# Minibinder mutations against the TonB C-terminal region

The target is the C-terminal region of a Chitinophaga TonB protein.

Target sequence: MWIMESRNLAYPLTMKSLLTACLLLLGIQMGAFCQSGCATYYNFTEVPPKYPGEEMGIMKHAQDKILPLVSAFYKNVDLDPGNWITSLWATLYINKRGTVVDVDIPDDRVRGSLRQHLCDEFLKMKGWKPARQDSQPVCATYPYTIRCIRWQD

Starting binder: QQELTAEERELLEGMERLKEKNPEFYRAFMELQAKRAKDDDDDDDKIEIKFAADDNGQLYVLIRRKR

Structure prediction before any mutation:
């Protein structure tokens, strides 16, 4: 016969404690994941993502971290069409907390250790202020671009 | 007289606009370039590398063979 004993179907506290603990643990991890996870990224916002020092900060980062990698690449390869990178274009994916969570470099000539080291340096960037849309922090992209020009004398 | 490529002309014009539009940024940029040039005086490299910027904050790397 179906349930005449309604009092104790709130079930043992031990099972509730296990479910609560599991949900809390999942919630803690989901909270950290939600901070870094974005369903969509804006490519254009009212307030773009801002690096400490803005343009001067970007310039200094490029000089300190990116250009040494580019220099080492060009010193170790022949300057032929297959190795020439006419534009280093990196799209930084910056979440609502200002963390760089992903980097896309579409140029196939940027590959191997050069690509890995470049992406690592972009992912290490700290201190970004997130983009804002309608006064709210949003996930957005930042175009980090360095044009490479073969200059003649 | 040297002929400038379209890219070289654009770069020179961008540097002039940067100097006019944001002289503090231009000065800071030139100081960083001078510091890099001082630190990079190793003559065994076969490639010369310089940096430039325009008034939009676009960064450039200029590369040529030393000889």
């Amino acid at each position: 016969m179906w349930i005449m004993e309604s009092r104790n179907l709130a079930y043992p506290l031990t099972m509730k404690s296990l479910l609560t603990a599991c949900l809390l643990l999942l919630g803690i991890q989901m909270g950290a994941f939600c901070q870094s996870g974005c369903a969509t990224y804006y490519n254009f916002t009212e307030v773009p993502p801002k690096y400490p020092g803005e343009e001067m900060g970007i310039m200094k980062h490029a000089q300190d971290k990116i250009l040494p990698l580019v220099s080492a690449f060009y010193k170790n390869v022949d300057l032929d069409p297959g190795n020439w990178i006419t534009s280093l274009w990196a799209t930084l994916y910056i979440n609502k907390r200002g963390t760089v969570v992903d980097v896309d470099i579409p140029d196939d000539r940027v590959r191997g250790s050069l690509r890995q080291h470049l992406c690592d340096e972009f992912l290490k960037m700290k201190g970004w202020k997130p983009a804002r849309q309608d006064s709210q922090p949003v996930c957005a992209t930042y175009p980090y671009t360095i044009r490479c020009i073969r200059w003649q004398d | 007289q040297q002929e400038l490529t379209a890219e070289e002309r654009e770069l020179l014009e961008g540097m002039e606009r940067l100097k006019e539009k944001n002289p503090e940024f231009y000065r800071a940029f030139m100081e960083l370039q001078a510091k890099r040039a001082k630190d990079d005086d190793d003559d065994d490299d076969k490639i010369e590398i310089k940096f430039a910027a325009d008034d939009n904050g676009q960064l450039y790397v200029l590369i040529r063979r030393k000889r």

All structures and outcomes here are model predictions, and none has been checked by experiment.

## L59M

Binder L59, on strand 2, packs against target M59 and I146 and shares a backbone hydrogen bond with R147. With methionine here, predicted affinity increases. The backbone bond stays and the side chain meets target M59 and A62, while binder L32 loses its contact with target M59 and its hydrogen bond to Q63. An unbranched, flexible side chain may fit this hydrophobic site better. L59M enters the parent sequence, on which the next mutants are built.

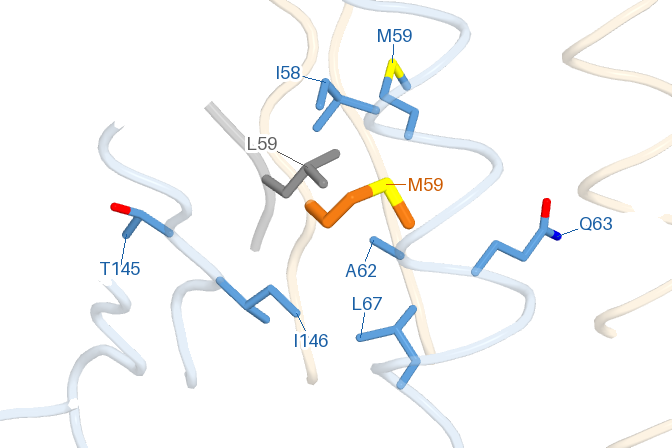
L59M near target M59, A62 and I146, with the old side chain gray, the new one orange and target residues blue. In every panel, a dashed line is a polar contact in that particular model; the text goes by what most predictions agree on, which may be fewer bonds.

## E7S/L62F

Binder E7, on helix 1, forms a salt bridge with target R147, and L62, on strand 2, lies against target W151. The pair is predicted to weaken binding. No reliable complex emerges; serine cannot keep the salt bridge, but either mutation could be responsible.

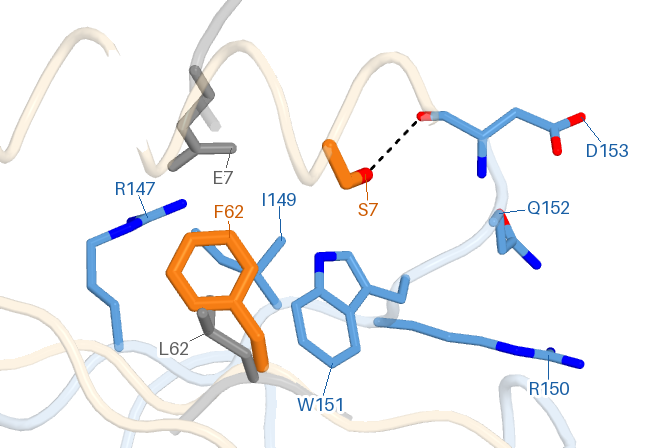
E7S/L62F near target R147, I149 and W151.

## E7R/K50R

This mutant reverses the charge facing target R147 and replaces binder K50, a strand 1 residue touching target W151. It comes out behind in the prediction. Its placement is uncertain, though repulsion between binder R7 and target R147 is a plausible cause.

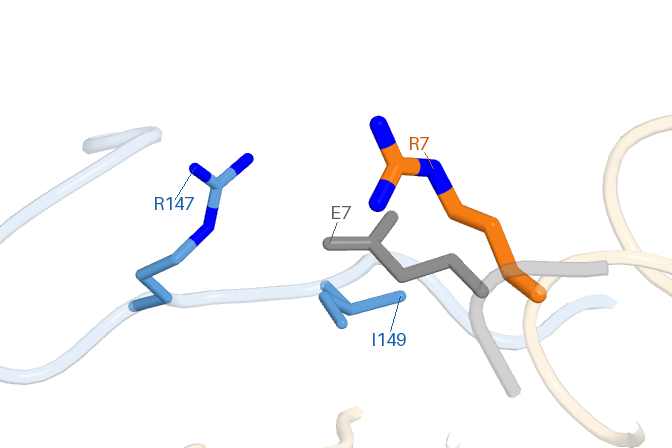
E7R near target R147 and I149.

## L11G/L18D/V61N

On binder helix 1, L11 grazes target I149, and L18 grazes target M56 and M59. Binder V61 pairs its backbone with target R147 and I149. Predicted affinity decreases sharply, and the model cannot settle on a complex. Removing these hydrophobic side chains may disturb both the binder's core and the interface.

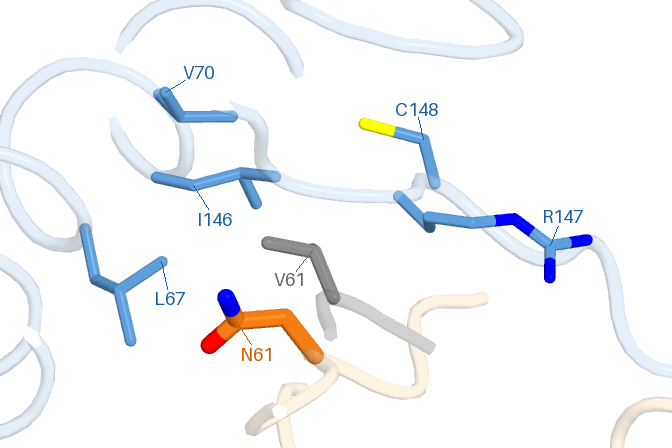
V61N, laid onto the parent's pose, near target L67, I146 and C148.

## F25G/L32V/Y60E

From binder helix 2, F25 contacts target M56 and M59, and L32 contacts Q63. On strand 2, Y60 covers target R147 and I149. The mutant is far less likely to bind, by the model, which finds no dependable pose. Losing both aromatic rings probably costs packing, and glycine may loosen the helix.

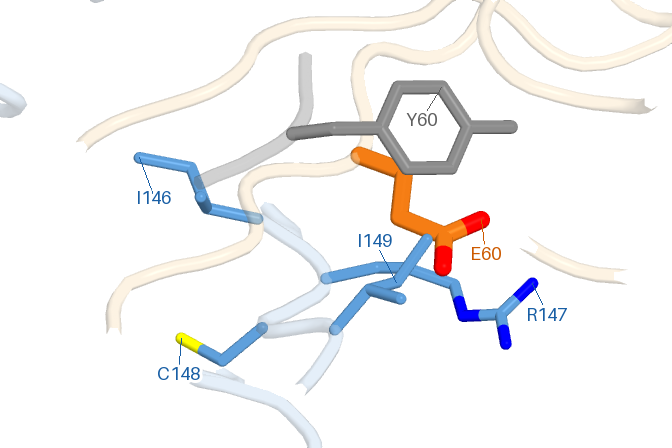
Y60E, laid onto the parent's pose, near target R147 and I149.

## F29E/N56R/L62N

Binder F29, on helix 2, touches target Q63, the loop residue N56 brushes target E55, and L62 meets target W151. Together the mutations are predicted to weaken binding greatly. The docking is unresolved, but polar replacements for F29 and L62 could remove useful nonpolar surface.

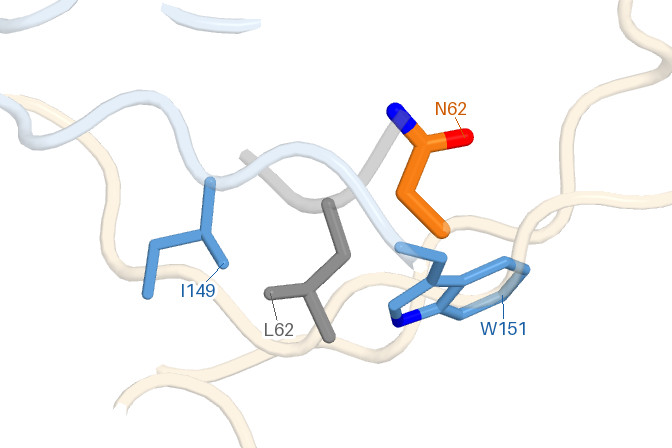
L62N, laid onto the parent's pose, near target I149 and W151.

## D45F/R64M/R65Q

Binder D45, in a loop, forms a salt bridge with target K75. On strand 2, R64 rests on target W151, and R65 touches target L79 near the like-charged R150. The mutant falls far behind in the prediction, without a trustworthy pose. Any relief of repulsion may be outweighed by the lost salt bridge and altered packing.

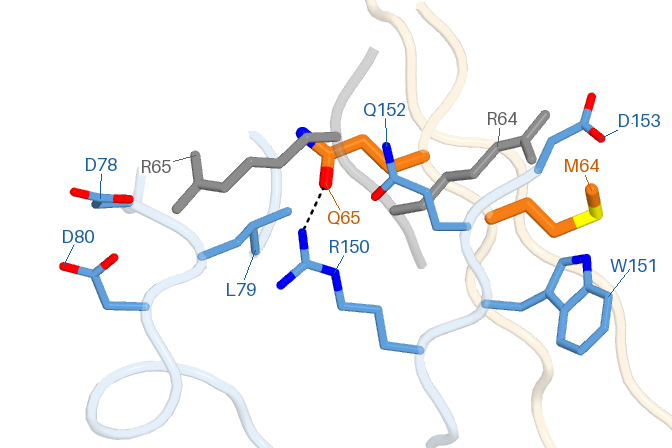
R64M and R65Q near target L79, R150 and W151.

## E7K/I49L/Q58I

Binder E7 pairs with target R147, and I49, on strand 1, contacts target S71 and K75. Binder Q58 touches R147 and hydrogen-bonds to the backbone of target T145. Predicted affinity decreases. The new contacts are unclear, but lysine could repel R147, and isoleucine's side chain cannot hydrogen-bond.

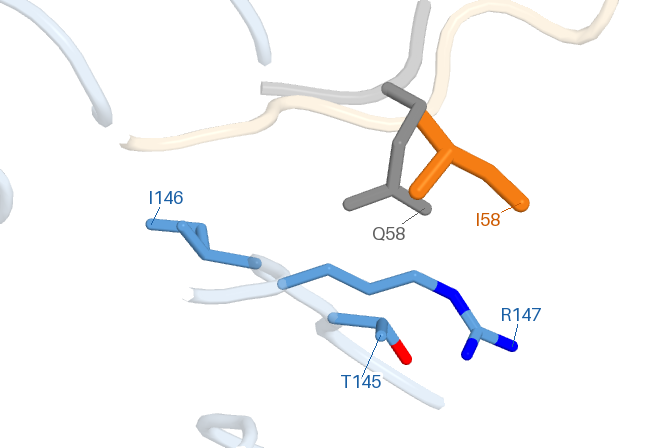
Q58I near target T145, I146 and R147.

## F51E

Binder F51, on strand 1, packs against target L67. Glutamate alone is predicted to weaken binding severely. No convincing complex forms, probably because a charge replaces a large ring at a hydrophobic contact.

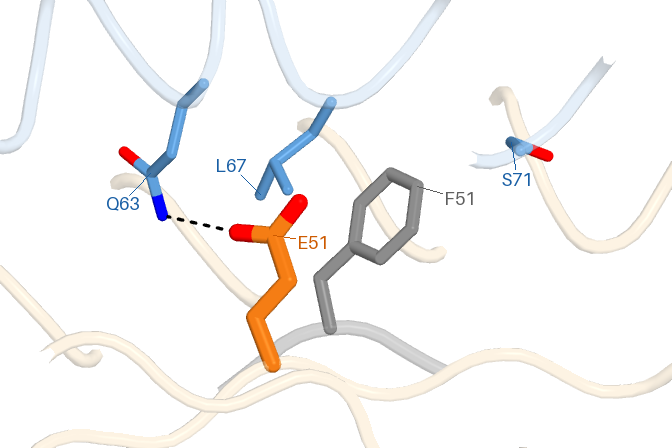
F51E near target Q63, L67 and S71.

## L62K

This mutation changes only the binder leucine lying against target W151. By the model, the mutant is much less likely to bind. Although its pose is undetermined, the result suggests that the tryptophan prefers a compact, uncharged neighbor.

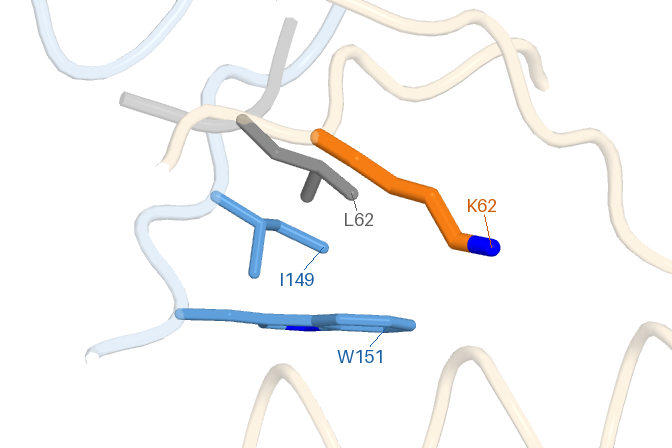
L62K near target I149 and W151.

## E3N/T5S/L62F

In the binder's N-terminal loop, E3 grazes target Q152 and T5 packs against it; L62 contacts target W151. The mutant comes out behind in the prediction. Binder N3 still grazes Q152, S5 has no stable contact, and F62 reaches both I149 and W151. The ring's wider reach may not offset the loss at position 5, or may itself fit poorly.

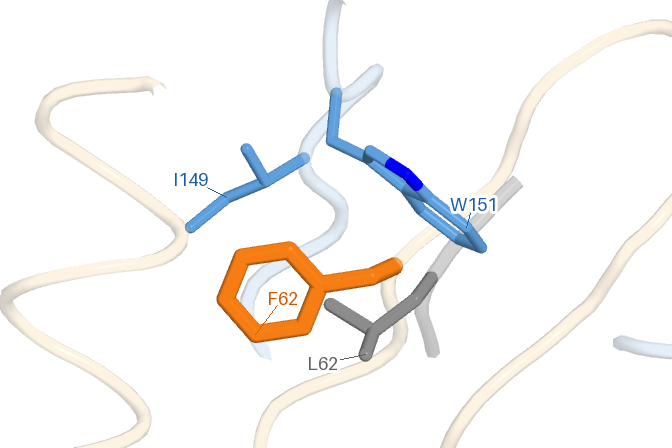
L62F near target I149 and W151.

## A28K/G57F

Binder A28, on helix 2, has no lasting target contact, while G57, on strand 2, only skims target E55 and M59. Predicted affinity increases greatly. Binder K28 now packs on target M56 and F57 on E55. Binder L32 also gains contacts with target M59 and K60 and recovers its backbone hydrogen bond to Q63. The larger side chains probably fill space along the target helix, though their contributions cannot be separated. Both join the parent sequence.

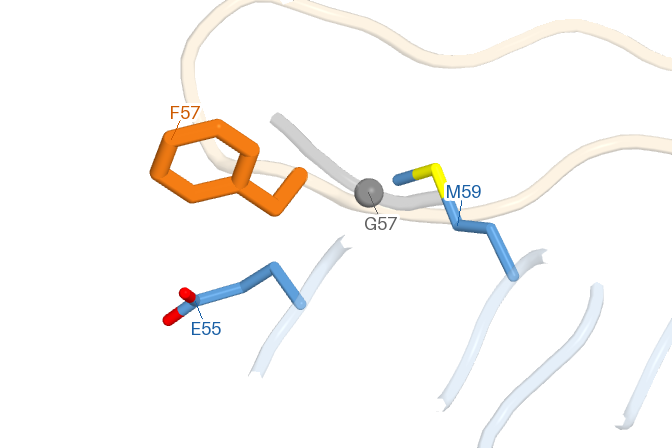
G57F near target E55 and M59.

## V61A

Besides its backbone bonds to target R147 and I149, binder V61 now touches target L67 and I146. Alanine is predicted to strengthen binding. The backbone bonds persist, the side-chain contacts disappear, and binder I49 gains target V70. A smaller residue may let the neighboring strand settle closer. V61A is carried forward.

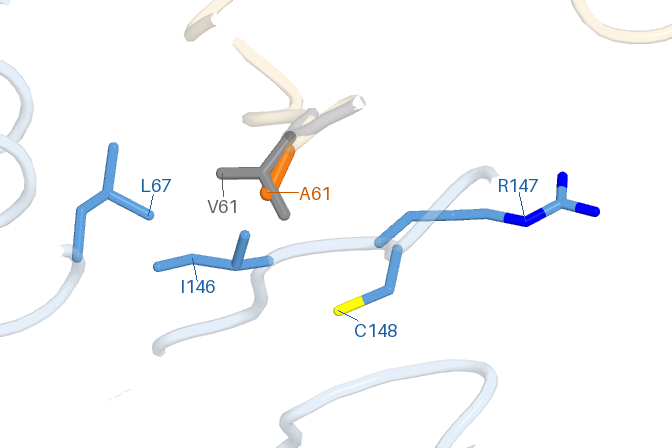
V61A near target L67, I146, R147 and C148.

## E8D/I47V/F51N

Binder E8, on helix 1, touches target W151, and I47, on strand 1, contacts target Y74, K75 and L79. Binder F51 now spans target M59, A62, Q63 and L67. Predicted affinity decreases steeply, and no pose is credible. All the side chains shrink; given F51E, losing the ring is a likely contributor.

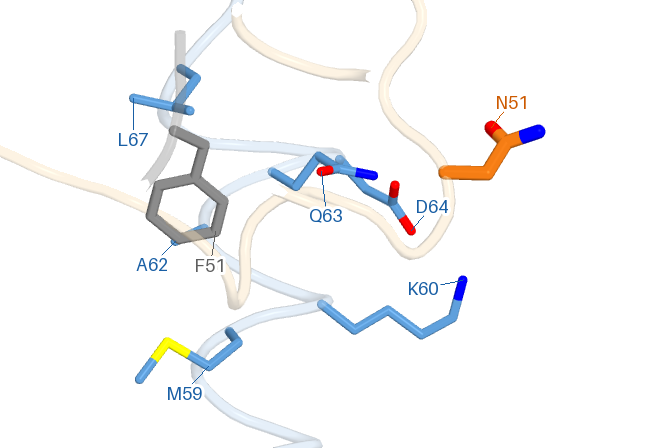
F51N, laid onto the parent's pose, near target M59, A62, Q63 and L67.

## E31A

Binder E31, on helix 2, makes no persistent contact with the target. Predicted affinity is about unchanged. Alanine makes none either, as fits a position outside the interface, and the parent keeps E31.

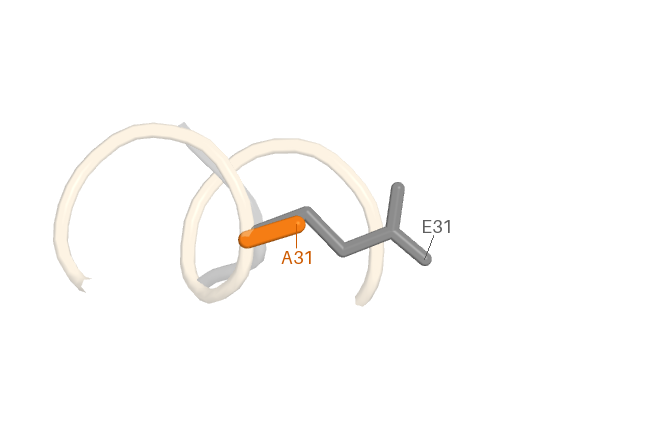
E31A, with no target residue close enough to draw.

## F51L/L62N/R64H

Binder F51 sits against the target helices around A62 and L67, while binder L62 and R64 contact target W151. This mutant lands far behind in the prediction and cannot be placed with confidence. Leucine may underfill the ring's site, but the changes beside W151 could equally explain the loss.

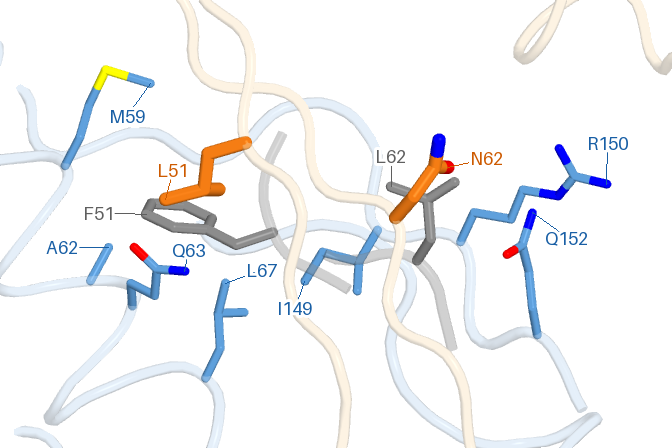
F51L and L62N near target A62, L67 and I149.

## R67Q

R67, the binder's last residue, has no steady partner on the target. The mutant comes out roughly level in the prediction. Glutamine finds no partner either, suggesting that this charge matters little, and R67 stays.

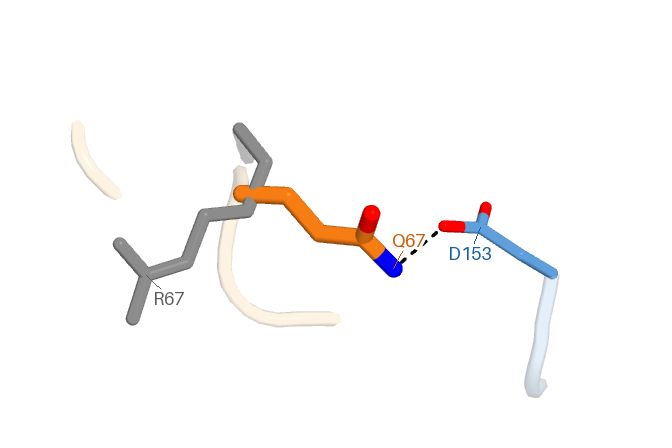
R67Q near target D153.

## L32M/Q33R/R36K

On binder helix 2, L32 contacts target M59, K60 and Q63, with a backbone hydrogen bond to Q63. Binder Q33 grazes Q63, and R36 packs against it. The combination is predicted to strengthen binding. The new residues keep the same partners, so the contacts do not explain the gain. All three enter the parent sequence.

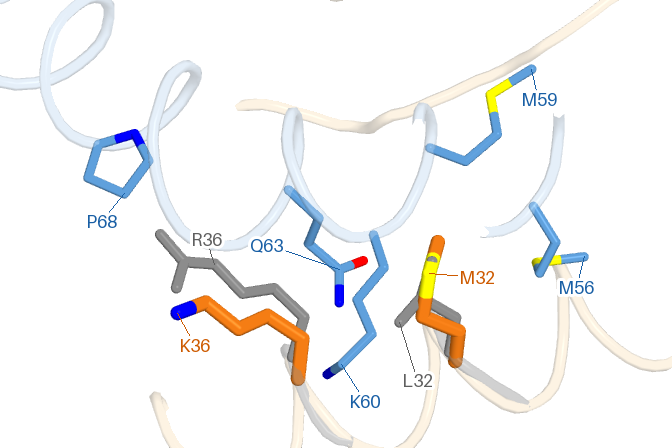
L32M and R36K near target M59, K60 and Q63.

## M59L

Binder M59 now reaches target I58, M59, A62, Y144 and I146. With leucine restored, predicted affinity decreases. The backbone bond to target R147 survives, but packing shrinks to target M59 and I146. This supports the idea that methionine's reach suits the site, and the parent retains it.

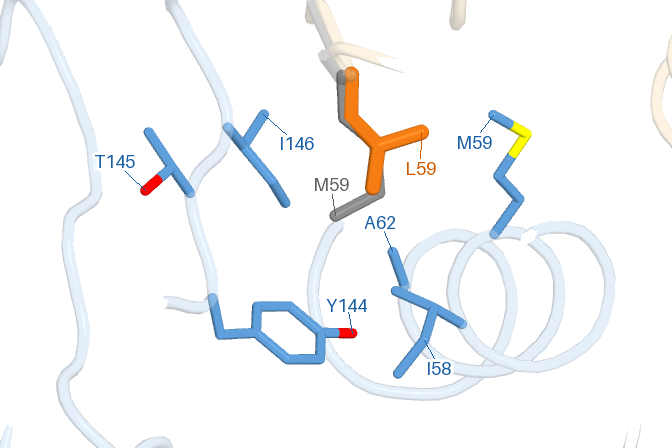
M59L near target I58, M59, A62, Y144 and I146.

## Final design

The best design carries A28K/L32M/Q33R/R36K/G57F/L59M/V61A. It comes out far ahead of the starting binder in the prediction, with a confidently modelled interface.

Final binder: QQELTAEERELLEGMERLKEKNPEFYRKFMEMRAKKAKDDDDDDDKIEIKFAADDNFQMYALIRRKR

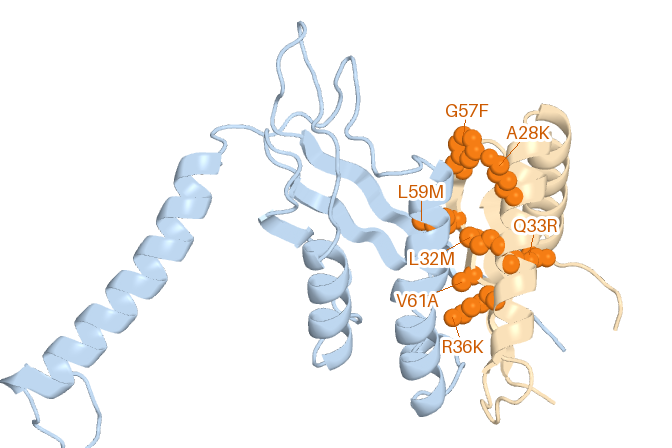
The final complex, with the target pale blue, the binder pale orange and side chains that differ from the start as orange spheres.

## What the target wants

The predictions favor a binder strand that pairs through positions 59, 61 and 63 with the backbone of target R147, I149 and W151. Methionine beats leucine at binder position 59, and alanine beats valine at 61.

Against the target helices, they favor an aromatic ring at binder position 51, supported by hydrophobic F25, F29, M32, I47, I49 and I63. K28 and F57, favored as a pair, extend coverage around target E55 and M56. Leucine at binder position 62 suits target W151, with Y60 nearby covering R147 and I149.

Acidic residues at binder positions 7 and 45, facing target R147 and K75, appear worth keeping, though they are only changed alongside other mutations. Binder positions 31 and 67 tolerate the substitutions tried.

The clearest things to avoid, by the model, are glutamate at binder position 51 and lysine at 62. Mutants that strip several hydrophobic side chains at once are also predicted to bind far more weakly.